User: The target is a bacterial DNA-binding protein of the HU family, and I have a 69-residue minibinder designed against it. Where does the binder sit?

Target sequence: MNKSELINHIAASAGISKTQATAALQAVETGVIDTLANGGQVALTGFGTFKVTERAARTGRNPKTGEALQIAASKVPTFKAGKGLKDAVNG

Starting binder: SSETKKRIVKATSDALTQLLIDIIDVIMAAKGGESSEISRRKLRSVEDDFADRMELISAAALAADDDDQ

Here is the predicted structure of the unmutated complex.
Amino acid sequence: MNKSELINHIAASAGISKTQATAALQAVETGVIDTLANGGQVALTGFGTFKVTERAARTGRNPKTGEALQIAASKVPTFKAGKGLKDAVNG
Amino acid sequence: SSETKKRIVKATSDALTQLLIDIIDVIMAAKGGESSEISRRKLRSVEDDFADRMELISAAALAADDDDQ
Repeated sequence: MNKSELINHIAASAGISKTQATAALQAVETGVIDTLANGGQVALTGFGTFKVTERAARTGRNPKTGEALQIAASKVPTFKAGKGLKDAVNG
Repeated sequence: SSETKKRIVKATSDALTQLLIDIIDVIMAAKGGESSEISRRKLRSVEDDFADRMELISAAALAADDDDQ
């Protein structure tokens, strides 16, 4: 599935135009981005939660060059599937 | 710069769009008869891939500071 197919799916399922579905998808994405940037979470009950998770600094290596890579500690947006989504895939 | 910020926002939006697509694909495969063991592995991979992609986006944002001359 690609973005155009996702937009068509939203439009058909919600009974709205492709233009409205495009705007709705963008609004969801903007809402998540803005909320996480402000230190909040987006919890969609039954689906999942978007939150910022700290990833620890770590050392990797490039096996082709042998160079050590330092990956700095960072705060990274993450998604965690909720119970409803897990149940849907576990059947 | 303004263009750098646009690229970061677009990359983040694209990552969110891809996350949603991948979740739907996992659900559709499960409804189509894929085993629950495989579906759980795919869902975890979807979560991990999103986090990895977001880590790369953050790294690219830091590297772009040198382009503003």

Advisor: The site combines a hydrophobic surface, including target V32, I33, F47, F50, F79 and L85, with polar neighbours such as E29, R55, R58 and N90. The binder's first helix lies across that surface and beside the target's N-terminus, while its second runs from the target's C-terminal end along the strands. All structures and binding outcomes here are computed, with no affinity measurements to support them.

User: What does A30R do in the binder's first helix?

Advisor: A30R comes out ahead of the starting design in the prediction and becomes the incumbent, the design on which the next variant is built. Alanine rests against target V89. Arginine keeps that contact and adds a hydrogen bond to the V89 backbone, plausibly because carbonyls near a helix end are available to a long donor. Nearby, binder L43 gains contact with V89 as binder V26 loses it.

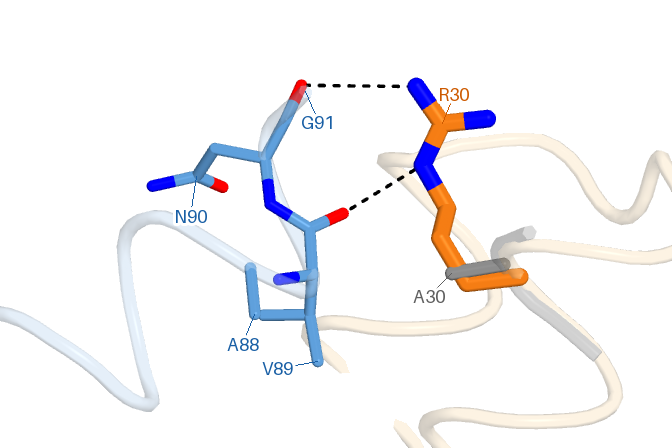
A30R, with the old side chain gray, the new one orange, and target A88, V89, N90 and G91 blue. These views use one predicted model apiece and draw its polar contacts as dashes; the text follows the consensus of the predictions, so the two can differ.

User: How does S13R/M28Q fare?

Advisor: S13R/M28Q is expected to enhance affinity, and both first-helix substitutions are carried forward. Serine 13 only grazes target E29 and I33, whereas arginine lies against both, reaches Q26 and forms a salt bridge with E29. Binder position 28 just brushes target M1 with either side chain. The new charge pair is the likelier explanation, but neither substitution is tested alone.

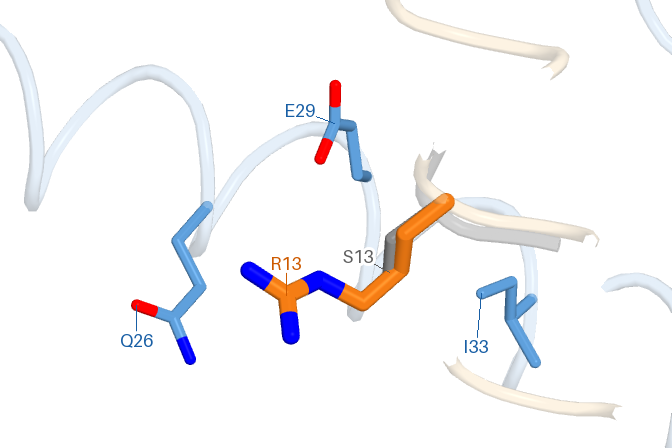
S13R beside target Q26, E29 and I33.

User: What about L56A in the second helix?

Advisor: L56A comes out about level in the prediction, so the incumbent keeps leucine. Neither side chain has a lasting contact with the target in this background, which may be why shortening it matters little.

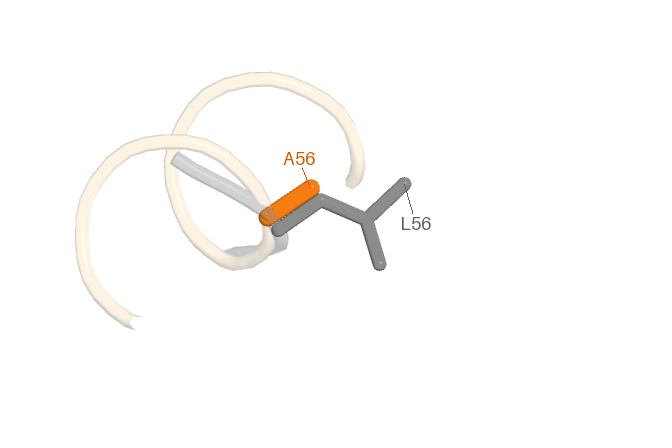
L56A, with no target residue near enough to draw.

User: And I23V/F50A?

Advisor: I23V/F50A comes out far behind in the prediction and is dropped. In the first helix, binder I23 nestles against target F47, F79 and L85, and the shorter valine loses F79. In the second, binder F50 covers target P77, T78 and F79, while alanine holds none of them. Both substitutions strip hydrophobic bulk from around F79, probably leaving it poorly covered, though their shares of the loss cannot be separated.

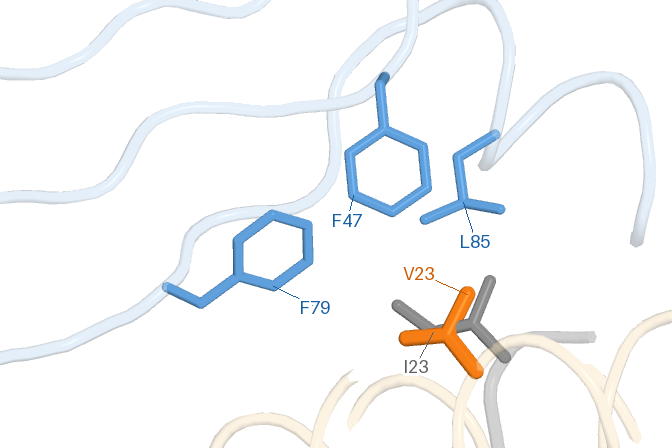
I23V among target F47, F79 and L85.

User: What happens with R40Q?

Advisor: Predicted affinity is essentially unchanged with R40Q, and the incumbent stands. At this second-helix position, glutamine touches and hydrogen-bonds to target N90 just as arginine does, suggesting that the contact needs no positive charge. Elsewhere, binder S36 gains a hydrogen bond to the target V89 backbone, and binder R13 loses contact with target I33.

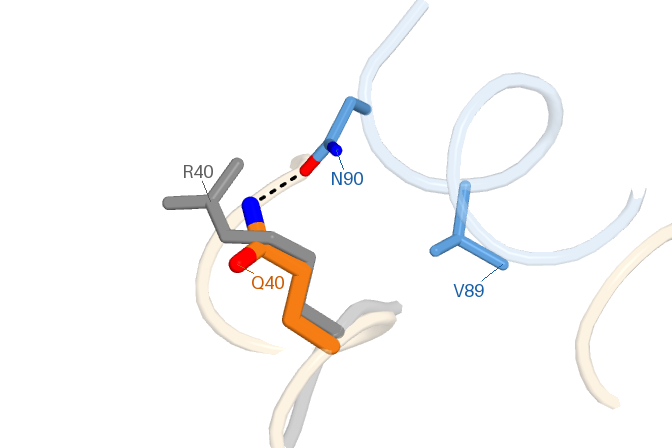
R40Q next to target V89 and N90.

User: How does T12R compare?

Advisor: In the prediction, T12R comes out ahead, giving a new incumbent. Threonine and arginine both lean on target I33 from the first helix, and binder F50 picks up a contact with the target's own F50. Arginine's long hydrocarbon stem may suit the isoleucine, but the contacts do not clearly explain the gain.

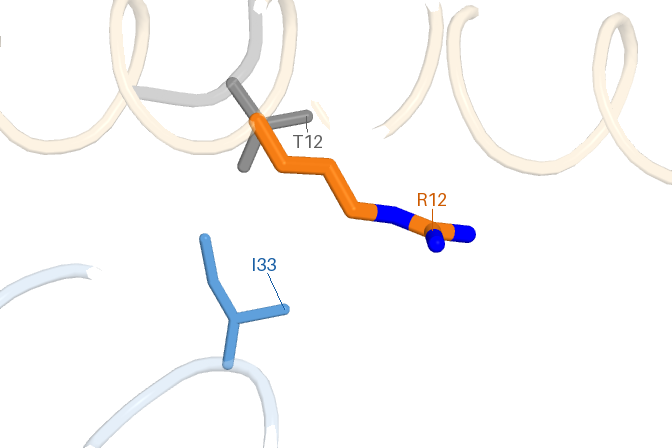
T12R alongside target I33.

User: What does the pair R40Q/S58N do?

Advisor: R40Q/S58N is expected to leave affinity about the same and is not adopted. Glutamine again preserves the interaction with target N90. Farther along the second helix, serine 58 skims target K75 and P77, while asparagine hydrogen-bonds to the K75 backbone. Binder S36 also gains hydrogen bonds to target N90 and the V89 backbone. Such bonds may do little more than replace bonds to water.

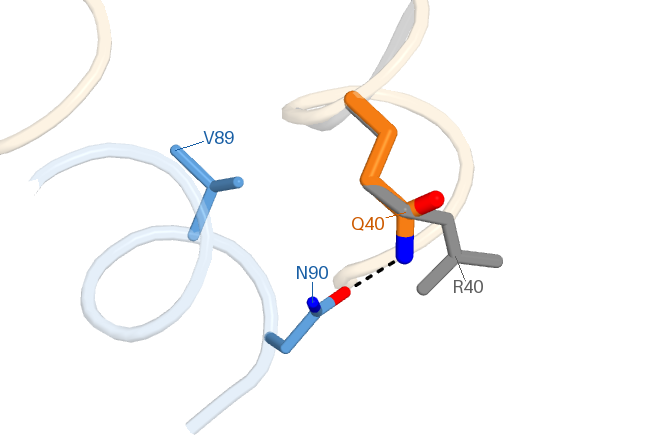
R40Q with target V89 and N90 nearby.

User: What about D25A/R30Q?

Advisor: D25A/R30Q is expected to reduce affinity sharply, so the incumbent stays. Binder D25 hydrogen-bonds to the backbone of target M1, whereas alanine makes no stable contact. Glutamine 30 still touches target V89 but lacks arginine's bond to its backbone. Binder I27 also loses target A88, although binder S36 gains a bond to the target N90 backbone. The first helix seems to lose polar anchors to both ends of the target chain, and either loss could dominate.

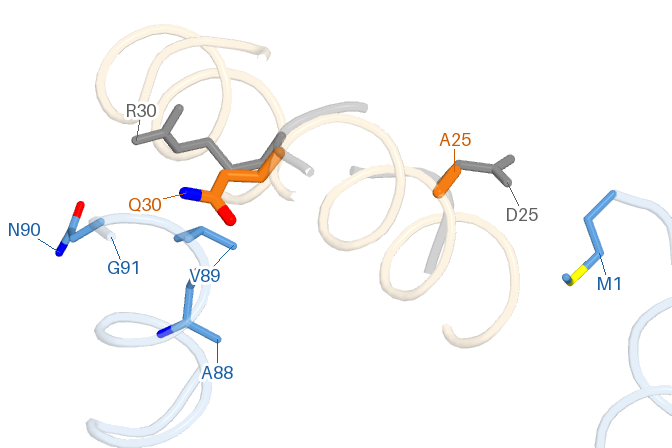
D25A/R30Q with target M1, A88, V89, N90 and G91.

User: How does K6R/A59I turn out?

Advisor: The prediction puts K6R/A59I level with the incumbent, and neither substitution is kept. Binder position 6, in the first helix, has no persistent target contact as lysine or arginine. In the second helix, isoleucine 59 reaches target I71, which alanine does not, but this contact may be too peripheral to matter.

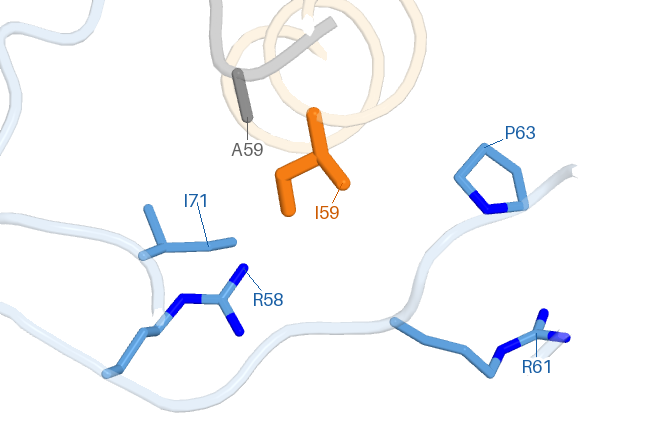
A59I near target R58, R61, P63 and I71.

User: And R40Q alone, now that the binder carries R12?

Advisor: R40Q again makes no appreciable difference to predicted affinity, so arginine remains. The contact and hydrogen bond with target N90 survive. Binder S36 gains a bond to the target V89 backbone and binder E47 a salt bridge with target K80, with no evident net benefit.

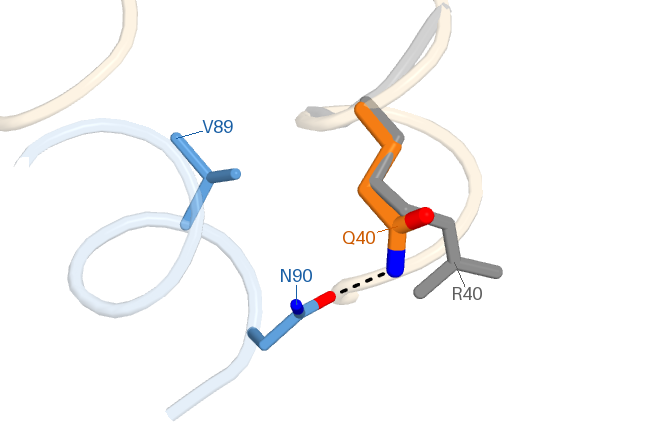
R40Q beside target V89 and N90.

User: What does S58N do by itself?

Advisor: S58N comes out roughly even in the prediction and is set aside. Asparagine again replaces serine's glancing contact with target K75 and P77 with a hydrogen bond to the K75 backbone. The cost of taking water away from both partners may cancel its value.

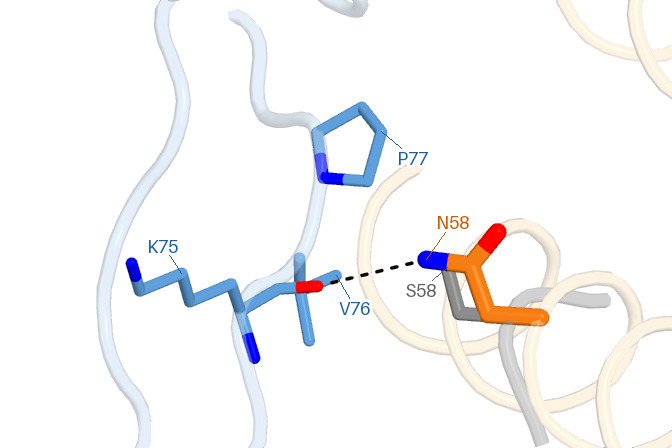
S58N alongside target K75, V76 and P77.

User: What is the outcome for L16K/A51L?

Advisor: L16K/A51L falls far behind in the prediction and is discarded. In the incumbent, L16 of the first helix sits among target E29, V32, I33 and F50, while A51 of the second lightly touches target R55, V76, P77 and T78. The variant cannot be placed reliably on the target, so its contacts are unknown. Burying a charge in a largely nonpolar pocket is a plausible cause, but crowding by the larger residue at 51 could contribute.

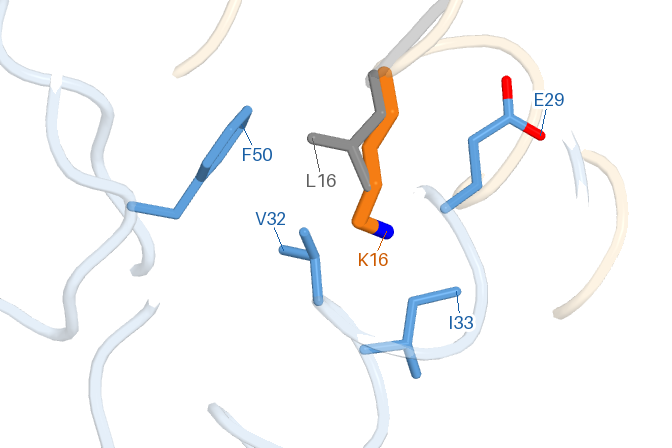
L16K with target E29, V32, I33 and F50.

User: How about S36A?

Advisor: With S36A, affinity is expected to hold steady, and the incumbent is retained. Both serine and alanine meet target N90 from early in the second helix, so the hydroxyl appears dispensable.

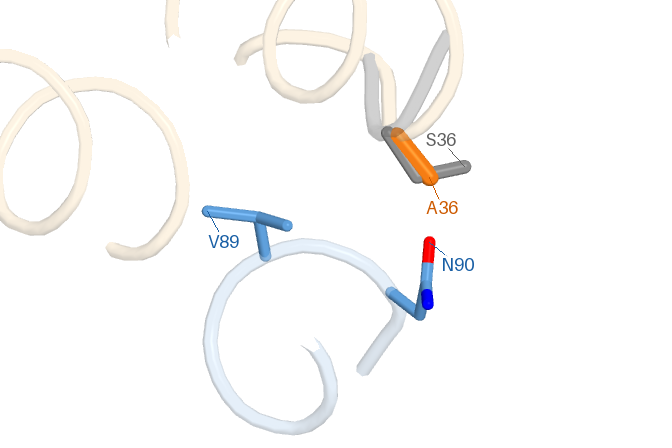
S36A near target V89 and N90.

User: What does A59I/D66E do?

Advisor: A59I/D66E comes out neither ahead nor behind in the prediction and is not carried forward. Isoleucine 59 only brushes target I71 here, where alanine has no firm contact. Binder position 66, late in the second helix, engages the target with neither acidic side chain. The interface hardly changes, which fits the outcome.

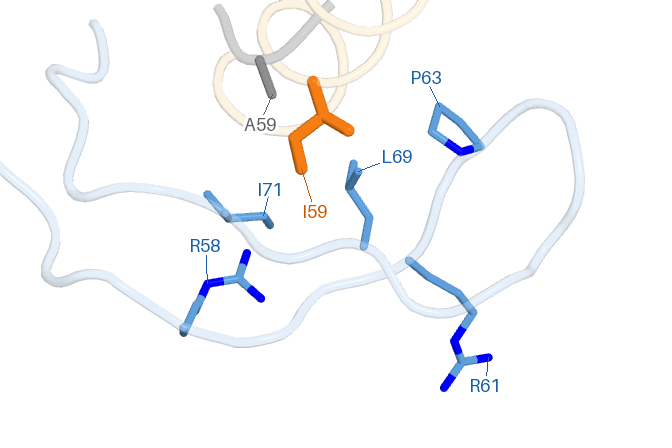
A59I with target R58, R61, P63, L69 and I71.

User: And S58E/L62Q?

Advisor: S58E/L62Q is expected to enhance affinity and becomes the incumbent. Glutamate 58 settles against target P77, which serine only skims, but shows no salt bridge with nearby target K75. Glutamine 62 gives up leucine's faint contact with target S74, and binder F50 loses its contact with target F50. Better packing on the proline or a more polar surface on the second helix might help, but neither substitution is isolated.

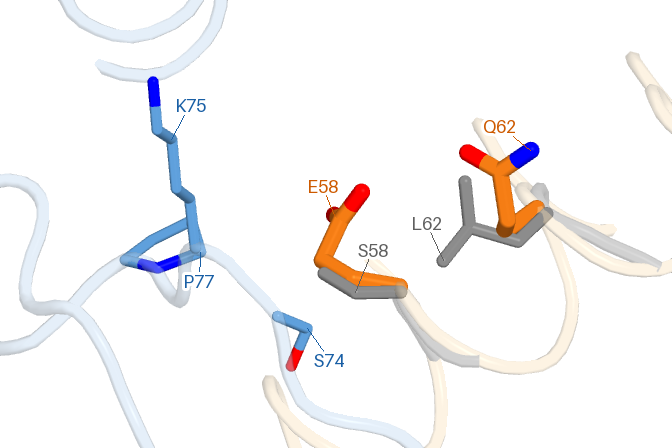
S58E/L62Q beside target S74, K75 and P77.

User: How does S36V fare?

Advisor: S36V roughly ties with the incumbent in the prediction, so serine stays. Valine rests against target N90 as serine and alanine do, suggesting that this position accepts various small side chains.

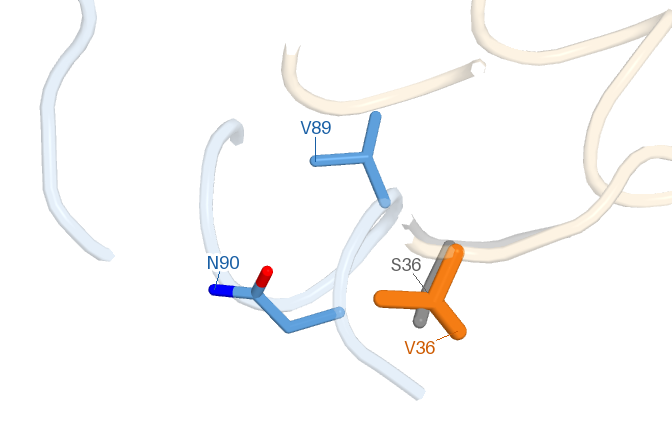
S36V next to target V89 and N90.

User: Which design is best overall?

Advisor: The binder carrying T12R/S13R/M28Q/A30R/S58E/L62Q comes out far ahead of the start in the prediction, and its interface is modelled with confidence.

Final binder: SSETKKRIVKARRDALTQLLIDIIDVIQARKGGESSEISRRKLRSVEDDFADRMELIEAAAQAADDDDQ

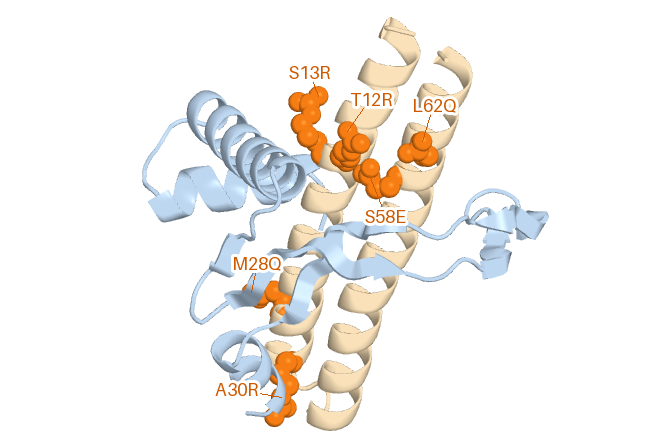
The final complex, with the target pale blue, the binder pale orange and side chains that differ from the start as orange spheres.

User: What does this target want from a binder?

Advisor: The predictions favor a well-filled hydrophobic centre. Binder L16 sits against target V32, I33 and F50, binder I23 against target F47, F79 and L85, and binder F50 against target T78 and F79. Binder L19, L20, I21, I24, I27, L43 and M54 extend that nonpolar face, though no variant tests them.

Around it, they favor arginine at binder position 30, bonding to the backbone of target V89 and N90, and at 12, over target I33. Binder R13 near target E29 and binder E58 on target P77 each belong to a favored pair of substitutions, although R13's salt bridge is absent from the final model. That model also has hydrogen bonds from binder T17 to target E29 and from binder D25 and E47 to the backbones of target M1 and A81, respectively. Acidic binder D52 and E55 pair with target R55, and E55 also with target R58. Binder position 36 accepts serine, alanine or valine, and 40 accepts arginine or glutamine.

Judging from paired substitutions, the predictions disfavor shrinking binder 23 and 50, removing the hydrogen bonds at 25 and 30, and combining a charge at 16 with more bulk at 51. An extra contact at the edge, as from binder N58 or I59, is not in itself expected to enhance affinity.